Student: The target is a HEPN domain-containing protein from unclassified Smithella.

Target sequence: MEAHVEYWLTQSDNDLPVAESMLGNGHYTWCLFIGHLVLEKLFKAIYVREHQKIAPRIHDLVKLAKSTSLNLSDEQLVFLSEVSDFSMEGRYPDEKNQFARKCDKQFAMDYLRRIKEMRSWLRKQIEK

Starting minibinder: SKIEYILDAAWYAYWLVSKGYSEEEALEKIKKSELDEKQKKLTIEFVEKLADSDNFVEILKFFIKKYNQ

Here is the predicted structure of the unmutated complex.
Amino acid sequence: MEAHVEYWLTQSDNDLPVAESMLGNGHYTWCLFIGHLVLEKLFKAIYVREHQKIAPRIHDLVKLAKSTSLNLSDEQLVFLSEVSDFSMEGRYPDEKNQFARKCDKQFAMDYLRRIKEMRSWLRKQIEK
Amino acid sequence: SKIEYILDAAWYAYWLVSKGYSEEEALEKIKKSELDEKQKKLTIEFVEKLADSDNFVEILKFFIKKYNQ
Repeated sequence: MEAHVEYWLTQSDNDLPVAESMLGNGHYTWCLFIGHLVLEKLFKAIYVREHQKIAPRIHDLVKLAKSTSLNLSDEQLVFLSEVSDFSMEGRYPDEKNQFARKCDKQFAMDYLRRIKEMRSWLRKQIEK
Repeated sequence: SKIEYILDAAWYAYWLVSKGYSEEEALEKIKKSELDEKQKKLTIEFVEKLADSDNFVEILKFFIKKYNQ
């Protein structure tokens, strides 16, 4: 199972520069969608380490977080709920347009910064 | 643009798989959608790749490299 933990960690590490590239190219909704996957993969790594089982095919960050032993604050859970919505808000062309209108450059930069802060916190938990 | 075309197909495929549709159910929804035929084909190809791999971003990078020139 340690190879599966490393698999998820490596994929998460490889995804972050893709999110940053999306931001730099003006693909702000995609920046945050990929940012969601960065966190999802970290939670899956923790799940594999704790349960010694393959990670579930769950994309909801709050649900994944609650499947771990991590002690998350209310602020962290609210943030994860917001980020979880990014993967689902682009699911239809018309719903995607609504998200695209609110997801300007500053919005994407702010949420990516917060995703990176959460990533840093999660990696410290994994390294305990 | 061609990159946005690829990105739209990828996101729709991700959504279909994430909702828990079987590969067959996802293909049916794509076939009945109002997407153009070229975009339907690309979305189907994406769904098929997602059935065999849980690395969406690597699949996306492969498709961008293959179809964006």

Every structure and effect here comes from computational prediction, with nothing measured.

Is changing the binder's Leu7 to Val tolerated without loss of affinity?

Tutor: No, predicted affinity drops. Leu7, in the first helix, rests against the target's His27 and Trp30. Valine reaches only Trp30, and the binder's Phe56 and Leu60 lose touch with that ring too. The shorter side chain probably leaves this hydrophobic cluster underfilled.

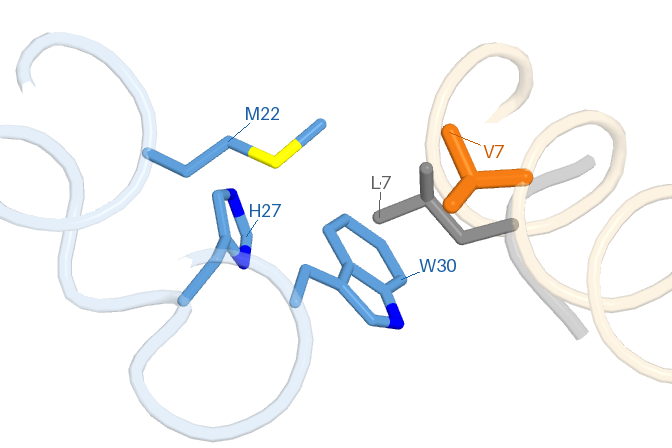
Leu7 to Val beside target Met22, His27 and Trp30, with the old side chain gray, the new one orange and target residues blue. Each close-up shows one of several predicted models, with close polar atoms joined by dashes; the text follows the consensus of the predictions, so the two can differ.

Student: Do Tyr14 to Arg, Leu60 to Lys and Lys61 to Phe together give better affinity than the best design so far?

Tutor: No, predicted affinity is far poorer, and the mutant has no reliable placement. Tyr14 normally meets the target's Phe33, Leu37 and His59, while Leu60 covers its Trp30. Putting charges at both largely nonpolar sites is a plausible cause, though the three changes cannot be separated.

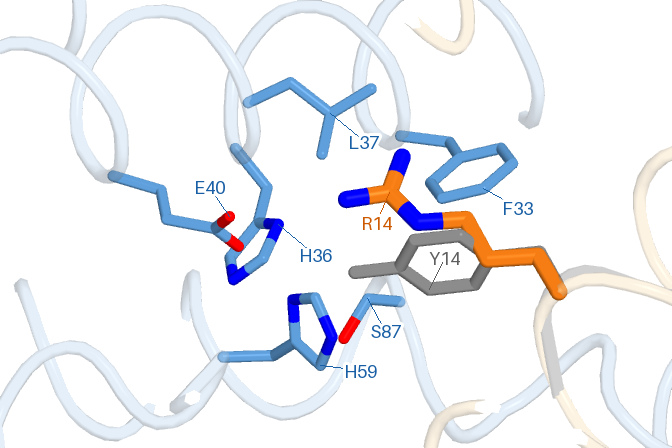
Tyr14 to Arg, overlaid on the earlier pose, near target Phe33, Leu37 and His59.

Student: What do Leu7 to Ala, Trp15 to Leu and Val57 to Ile do to the strength of the complex?

Tutor: They weaken it in the model. Ala7 loses the target's His27, Leu15 keeps its Met88 and Arg91, and Ile57 trades its Val18 for Leu37. Shrinking position 7 again is suspect, but any of the three could contribute.

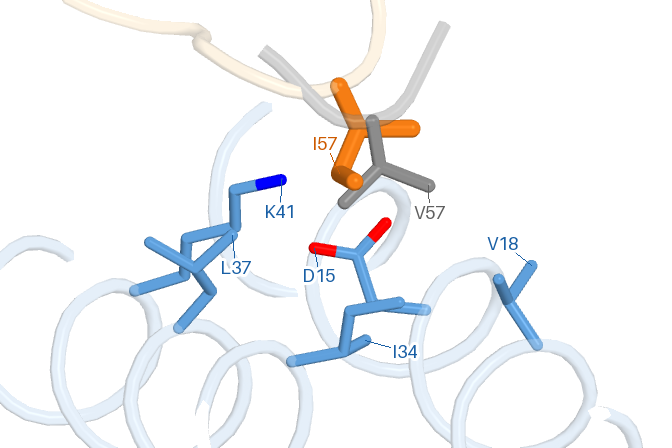
Val57 to Ile near target Asp15, Val18, Ile34 and Leu37.

Student: Which way does affinity move with Ile3 to Tyr, Phe56 to Tyr and Leu60 to Phe?

Tutor: Downward, the prediction says, and the pose becomes uncertain. Phe56 and Leu60, in the fourth helix, both lie against the target's Trp30, with Phe56 also meeting Phe33 and Leu37. An added hydroxyl and a bulkier ring may fit poorly there, although the change at Ile3 could also matter.

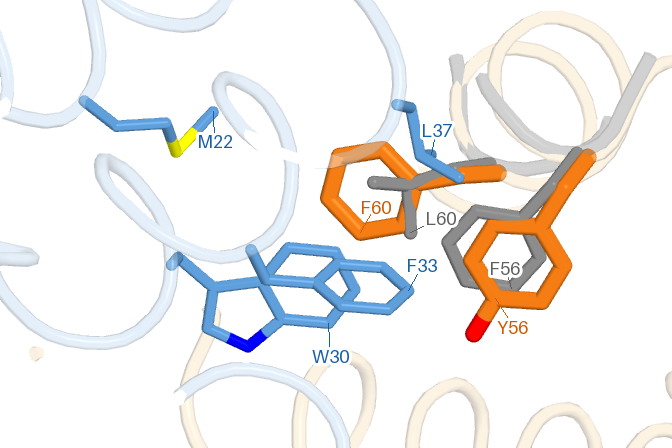
Phe56 to Tyr and Leu60 to Phe near target Trp30, Phe33 and Leu37.

Student: How does a mutant with Leu7 to Glu, Asp8 to Gln and Tyr14 to Asp bind?

Tutor: It is predicted to bind far more weakly, with no trustworthy pose. Acids replace two side chains that covered hydrophobic target surface, and Gln8 lacks the charge for a salt bridge to the target's Lys96. Burying carboxylates is generally costly, which may explain much of this.

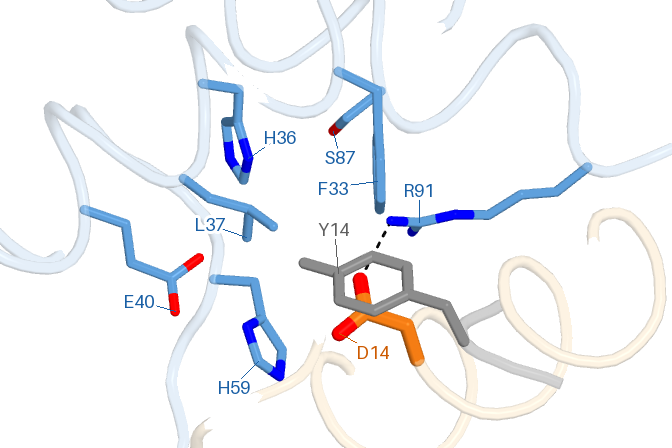
Tyr14 to Asp near target Phe33, Leu37, Glu40 and His59.

Student: Are Asp8 to Glu and Asn55 to Asp tolerated?

Tutor: No, modelled affinity is lost. Glu8 gives up the bridge to the target's Lys96. Asp55, in a loop, keeps a hydrogen bond to the target's Gln11 and pairs with its Lys41, but also sits near its Asp15. Repulsion may offset the new attraction.

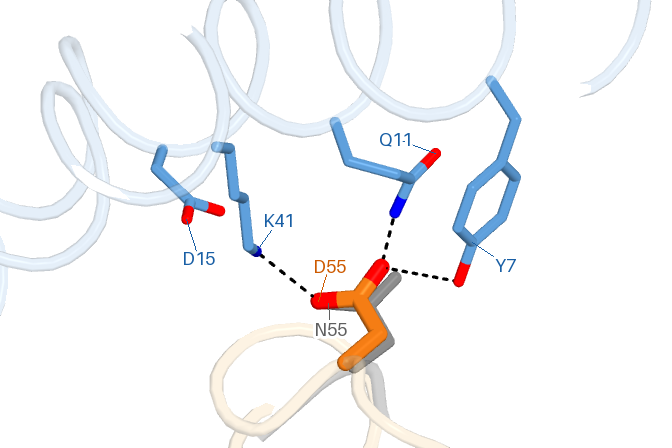
Asn55 to Asp near target Gln11, Asp15 and Lys41.

Student: Does Leu35 to Lys give better affinity?

Tutor: No, computed affinity is about equal, so it is not kept. This loop leucine has no stable partner, whereas lysine forms a hydrogen bond with the target's Tyr92. An exposed bond competes with water and may be worth little.

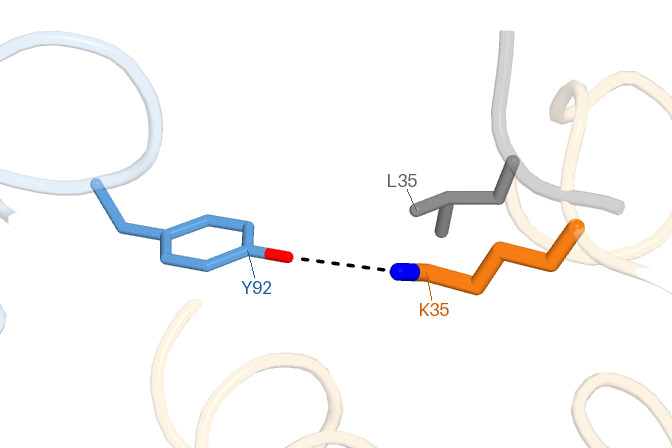
Leu35 to Lys beside target Tyr92.

Student: What do Glu4 to Phe and Tyr14 to Arg do to the complex?

Tutor: They are predicted to weaken it. Phe4 settles against the target's His27, but Arg14 keeps only Phe33, losing Leu37 and the hydrogen bond to His59. Arginine seems a poor substitute for the aromatic ring, though it is not tested alone.

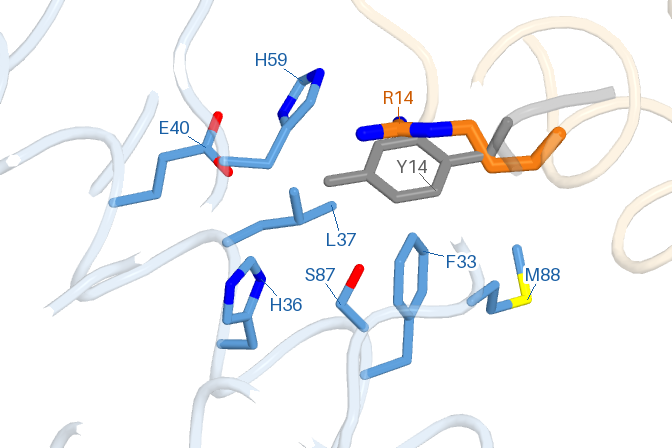
Tyr14 to Arg near target Phe33, Leu37 and His59.

Student: Where does affinity go with Ser18 to His, Leu50 to Trp and Val57 to Thr?

Tutor: Down, in the model. His18 touches the target's His59 and Met88 but lacks serine's hydrogen bond, and Trp50 only grazes the target. Thr57 bonds to the target's Asp15 while losing Ile34. Either lost interaction might account for the decline.

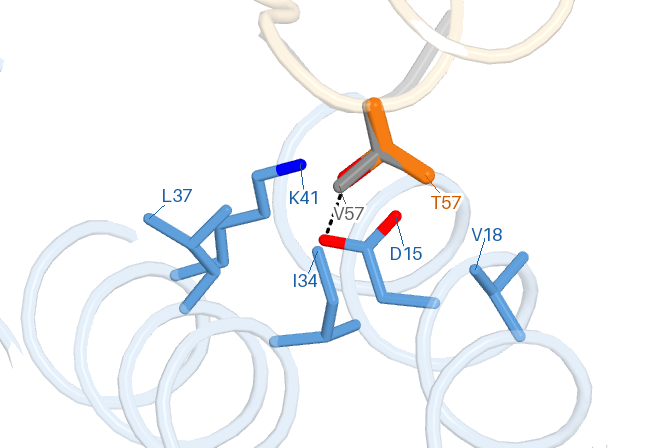
Val57 to Thr near target Asp15, Val18 and Ile34.

Student: How does the mutant with Ala26 to Ser and Asn55 to Asp compare?

Tutor: Its predicted binding is weaker. Position 26 makes no lasting target contact either way. Asp55 again lies between the target's Lys41 and Asp15, now without the hydrogen bond to Gln11. That points toward the acid, although Ser26 could affect the binder's own fold.

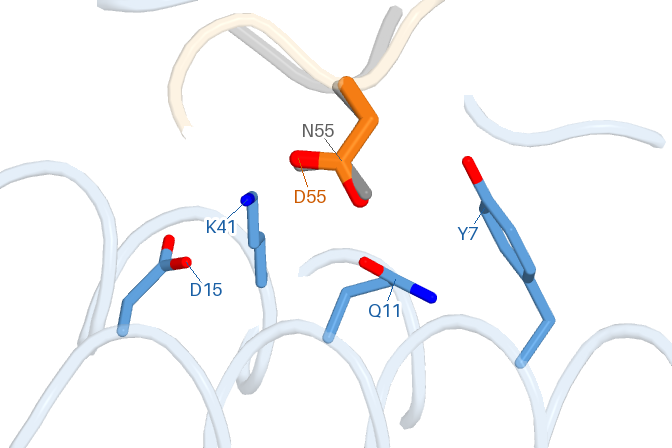
Asn55 to Asp among target Tyr7, Gln11, Asp15 and Lys41.

Student: Is Ala10 to Pro tolerated?

Tutor: No, predicted affinity falls and no dependable pose emerges. Ala10 faces the target's Trp30 from within the first helix. Proline cannot donate a backbone hydrogen bond, so it probably distorts that helix.

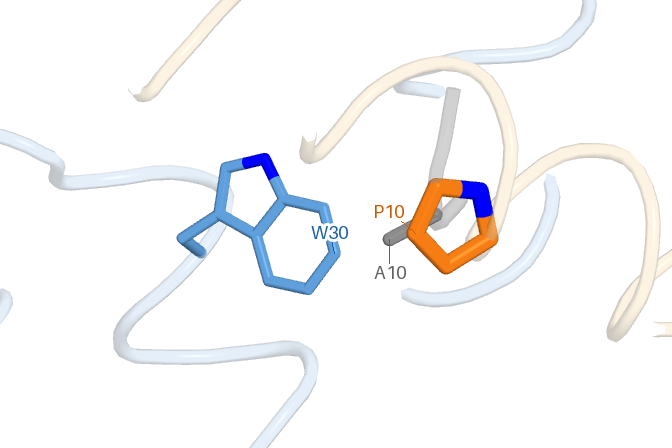
Ala10 to Pro beside target Trp30.

Student: Does Asp8 to Glu alone improve affinity?

Tutor: No, computed affinity is poorer. Glutamate keeps the charge but loses the salt bridge to the target's Lys96, merely brushing Trp30 and Tyr92. In this setting, side-chain length appears to matter.

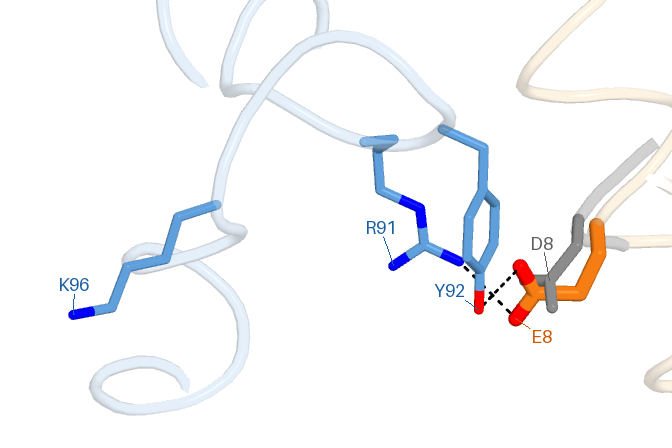
Asp8 to Glu near target Arg91, Tyr92 and Lys96.

Student: What does Ser18 to Val do to the complex?

Tutor: Nothing notable is predicted, and serine stays. Valine replaces a hydrogen bond to the target's His59 with nonpolar contact, while the binder's Tyr14 no longer leans on that histidine. The gains and losses may cancel.

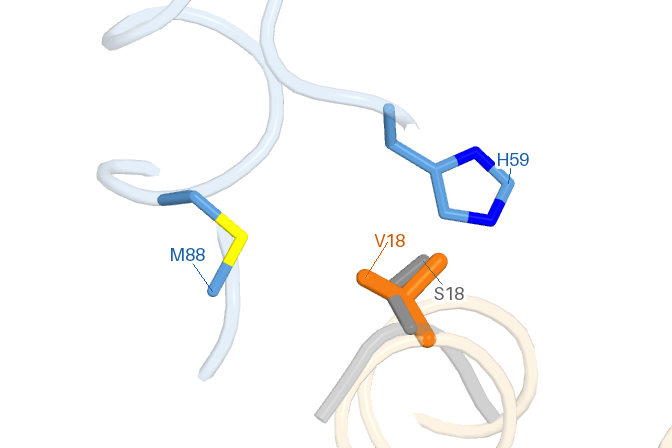
Ser18 to Val near target His59 and Met88.

Student: Which way does affinity move with Asp8 to Glu, Trp11 to Gln and Tyr12 to Phe?

Tutor: Upward in the prediction, making this the best design so far. Gln11 keeps the target's Trp30 but releases Gly90, and neither Glu8 nor Phe12 has a steady partner. The binder's Tyr14 now reaches the target's Met88 and Glu89, and Ser18 also meets Glu89. Removing the bulky tryptophan may let that target loop settle differently. Since Glu8 alone was unfavorable, the other two changes are likelier contributors, but neither is isolated.

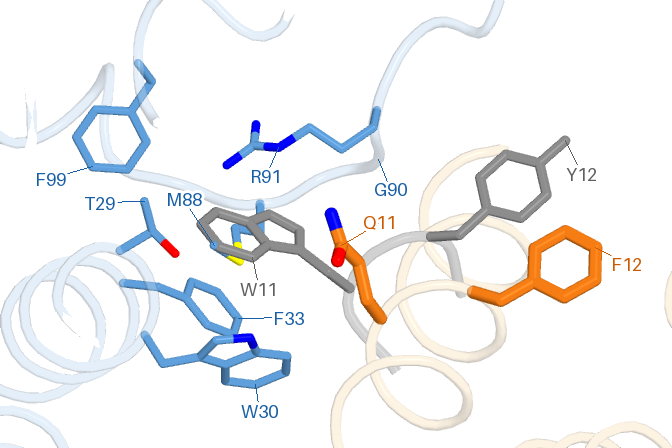
Trp11 to Gln and Tyr12 to Phe near target Trp30, Met88, Gly90 and Arg91.

Student: How does that design bind once Leu35 to Lys and Lys61 to Met are added?

Tutor: More tightly, by prediction, and both changes carry forward. Lys35 again bonds to the target's Tyr92. Met61 touches the target's Val18 as lysine did, but an uncharged side chain may suit valine better. Lys35 was neutral earlier, which hints at Met61, though the surrounding design has since changed.

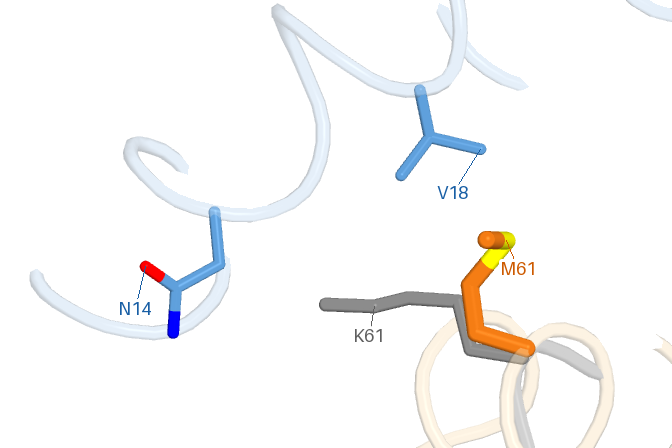
Lys61 to Met near target Asn14 and Val18.

Student: Is Ala10 to Gly tolerated?

Tutor: Yes, with modelled affinity about unchanged, though alanine is retained. Glycine scarcely reaches the target's Trp30, while the binder's Tyr14 gains a hydrogen bond to His59. The methyl group seems dispensable, suggesting that proline's problem was backbone shape or crowding.

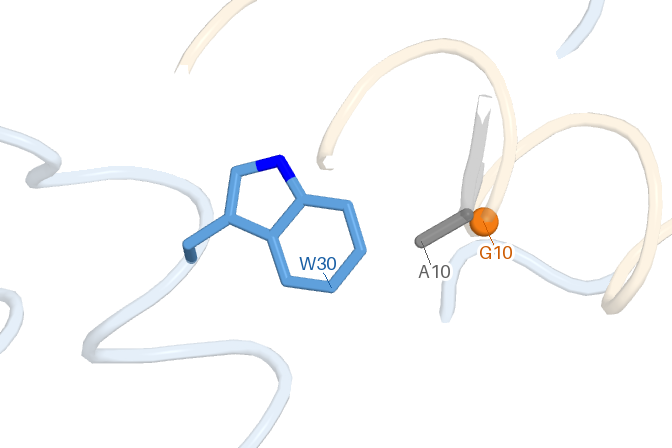
Ala10 to Gly beside target Trp30.

Student: Does Leu7 to Thr give better affinity?

Tutor: No, predicted affinity is far poorer. Leu7 by now spans the target's Met22, His27 and Trp30, and threonine retains only Trp30. Like valine it is short and less suited to a helix, and it also brings a hydroxyl to a largely nonpolar patch.

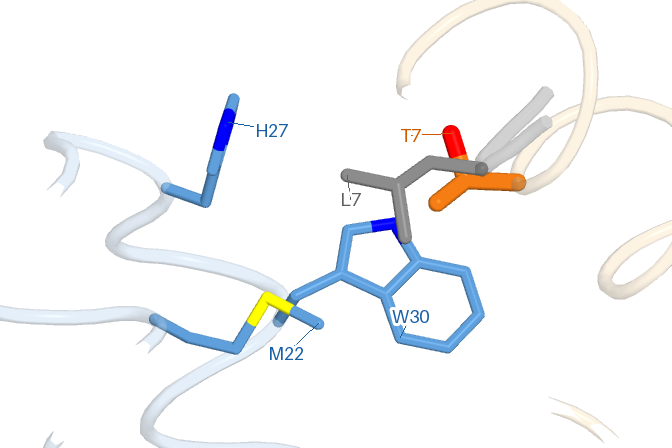
Leu7 to Thr near target Met22, His27 and Trp30.

Student: What does Ser18 to Asn do to the complex?

Tutor: It strengthens the modelled complex and becomes the best design so far. At this stage serine touches only the target's Glu89. Asparagine keeps that contact and also lies against His59, forming a hydrogen bond with it. Its longer reach and polar amide probably allow both, whereas valine offered no such bond.

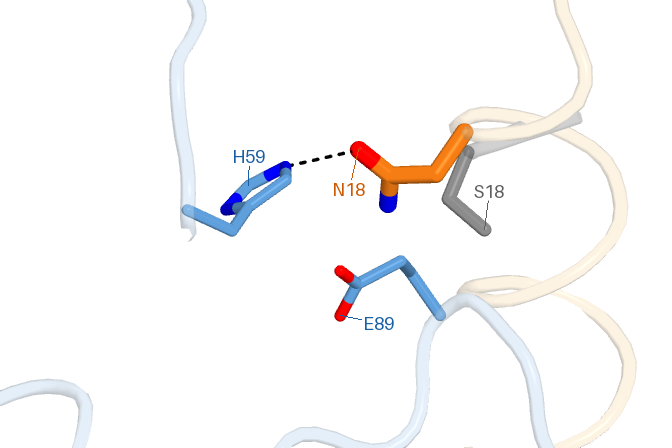
Ser18 to Asn near target His59 and Glu89.

Student: Where does affinity go with Asn18 to Thr and Asn55 to Asp?

Tutor: Downward, as computed, so neither is kept. Thr18 holds the target's Glu89 but loses His59. Asp55 once more pairs with the target's Lys41 close to its Asp15, and the binder's Asp54 lets go of the target's Tyr7. Both changes could be responsible.

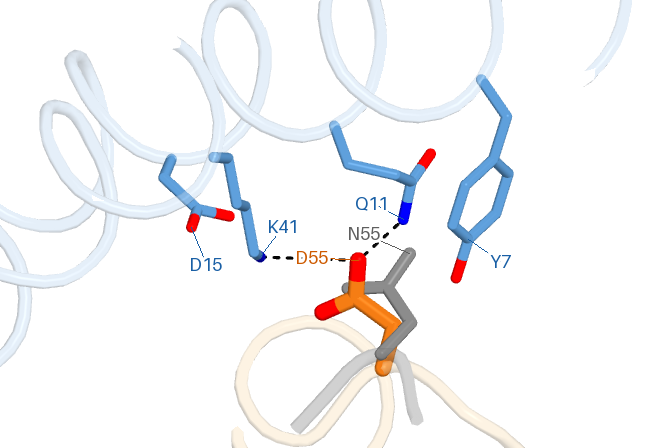
Asn55 to Asp beside target Tyr7, Gln11, Asp15 and Lys41.

Student: Which design is best overall?

Tutor: The one combining Asp8 to Glu, Trp11 to Gln, Tyr12 to Phe, Ser18 to Asn, Leu35 to Lys and Lys61 to Met. It is predicted to bind far better than the start, with a confidently modelled interface.

Final sequence: SKIEYILEAAQFAYWLVNKGYSEEEALEKIKKSEKDEKQKKLTIEFVEKLADSDNFVEILMFFIKKYNQ

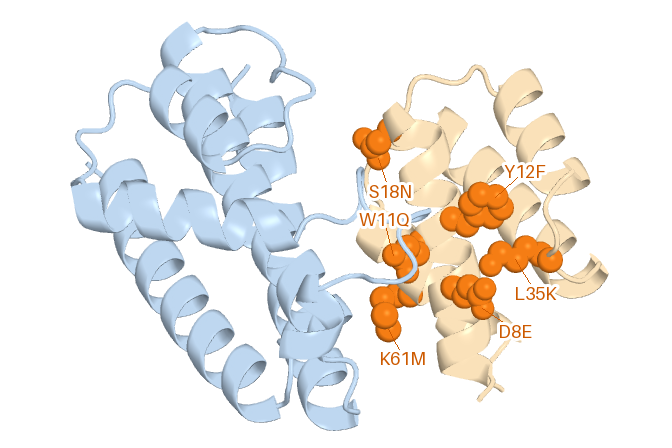
The final complex, with the target pale blue, the binder pale orange and side chains that differ from the start as orange spheres.

Student: What does this target want from a binder?

Tutor: The predictions favor hydrophobic cover around the target's Trp30 and Phe33, supplied by the binder's Leu7, Tyr14, Phe56 and Leu60. The evidence is clearest for a full-length leucine at 7. Position 10 suits a small residue, and nonpolar Val57 and Met61 sit well by the target's Val18.

Toward the target's His59 and its loop from Met88 to Pro93, they favor Tyr14's ring and hydroxyl and a neutral amide at 18. Gln11 and Phe12 are favored as part of a combined change.

They disfavor short or polar residues at 7 and proline at 10. On the evidence of combined changes only, they also disfavor charges at 14 or 60, larger side chains at 56 and 60, and an acid at 55, where a salt bridge to the target's Lys41 comes with a like charge nearby.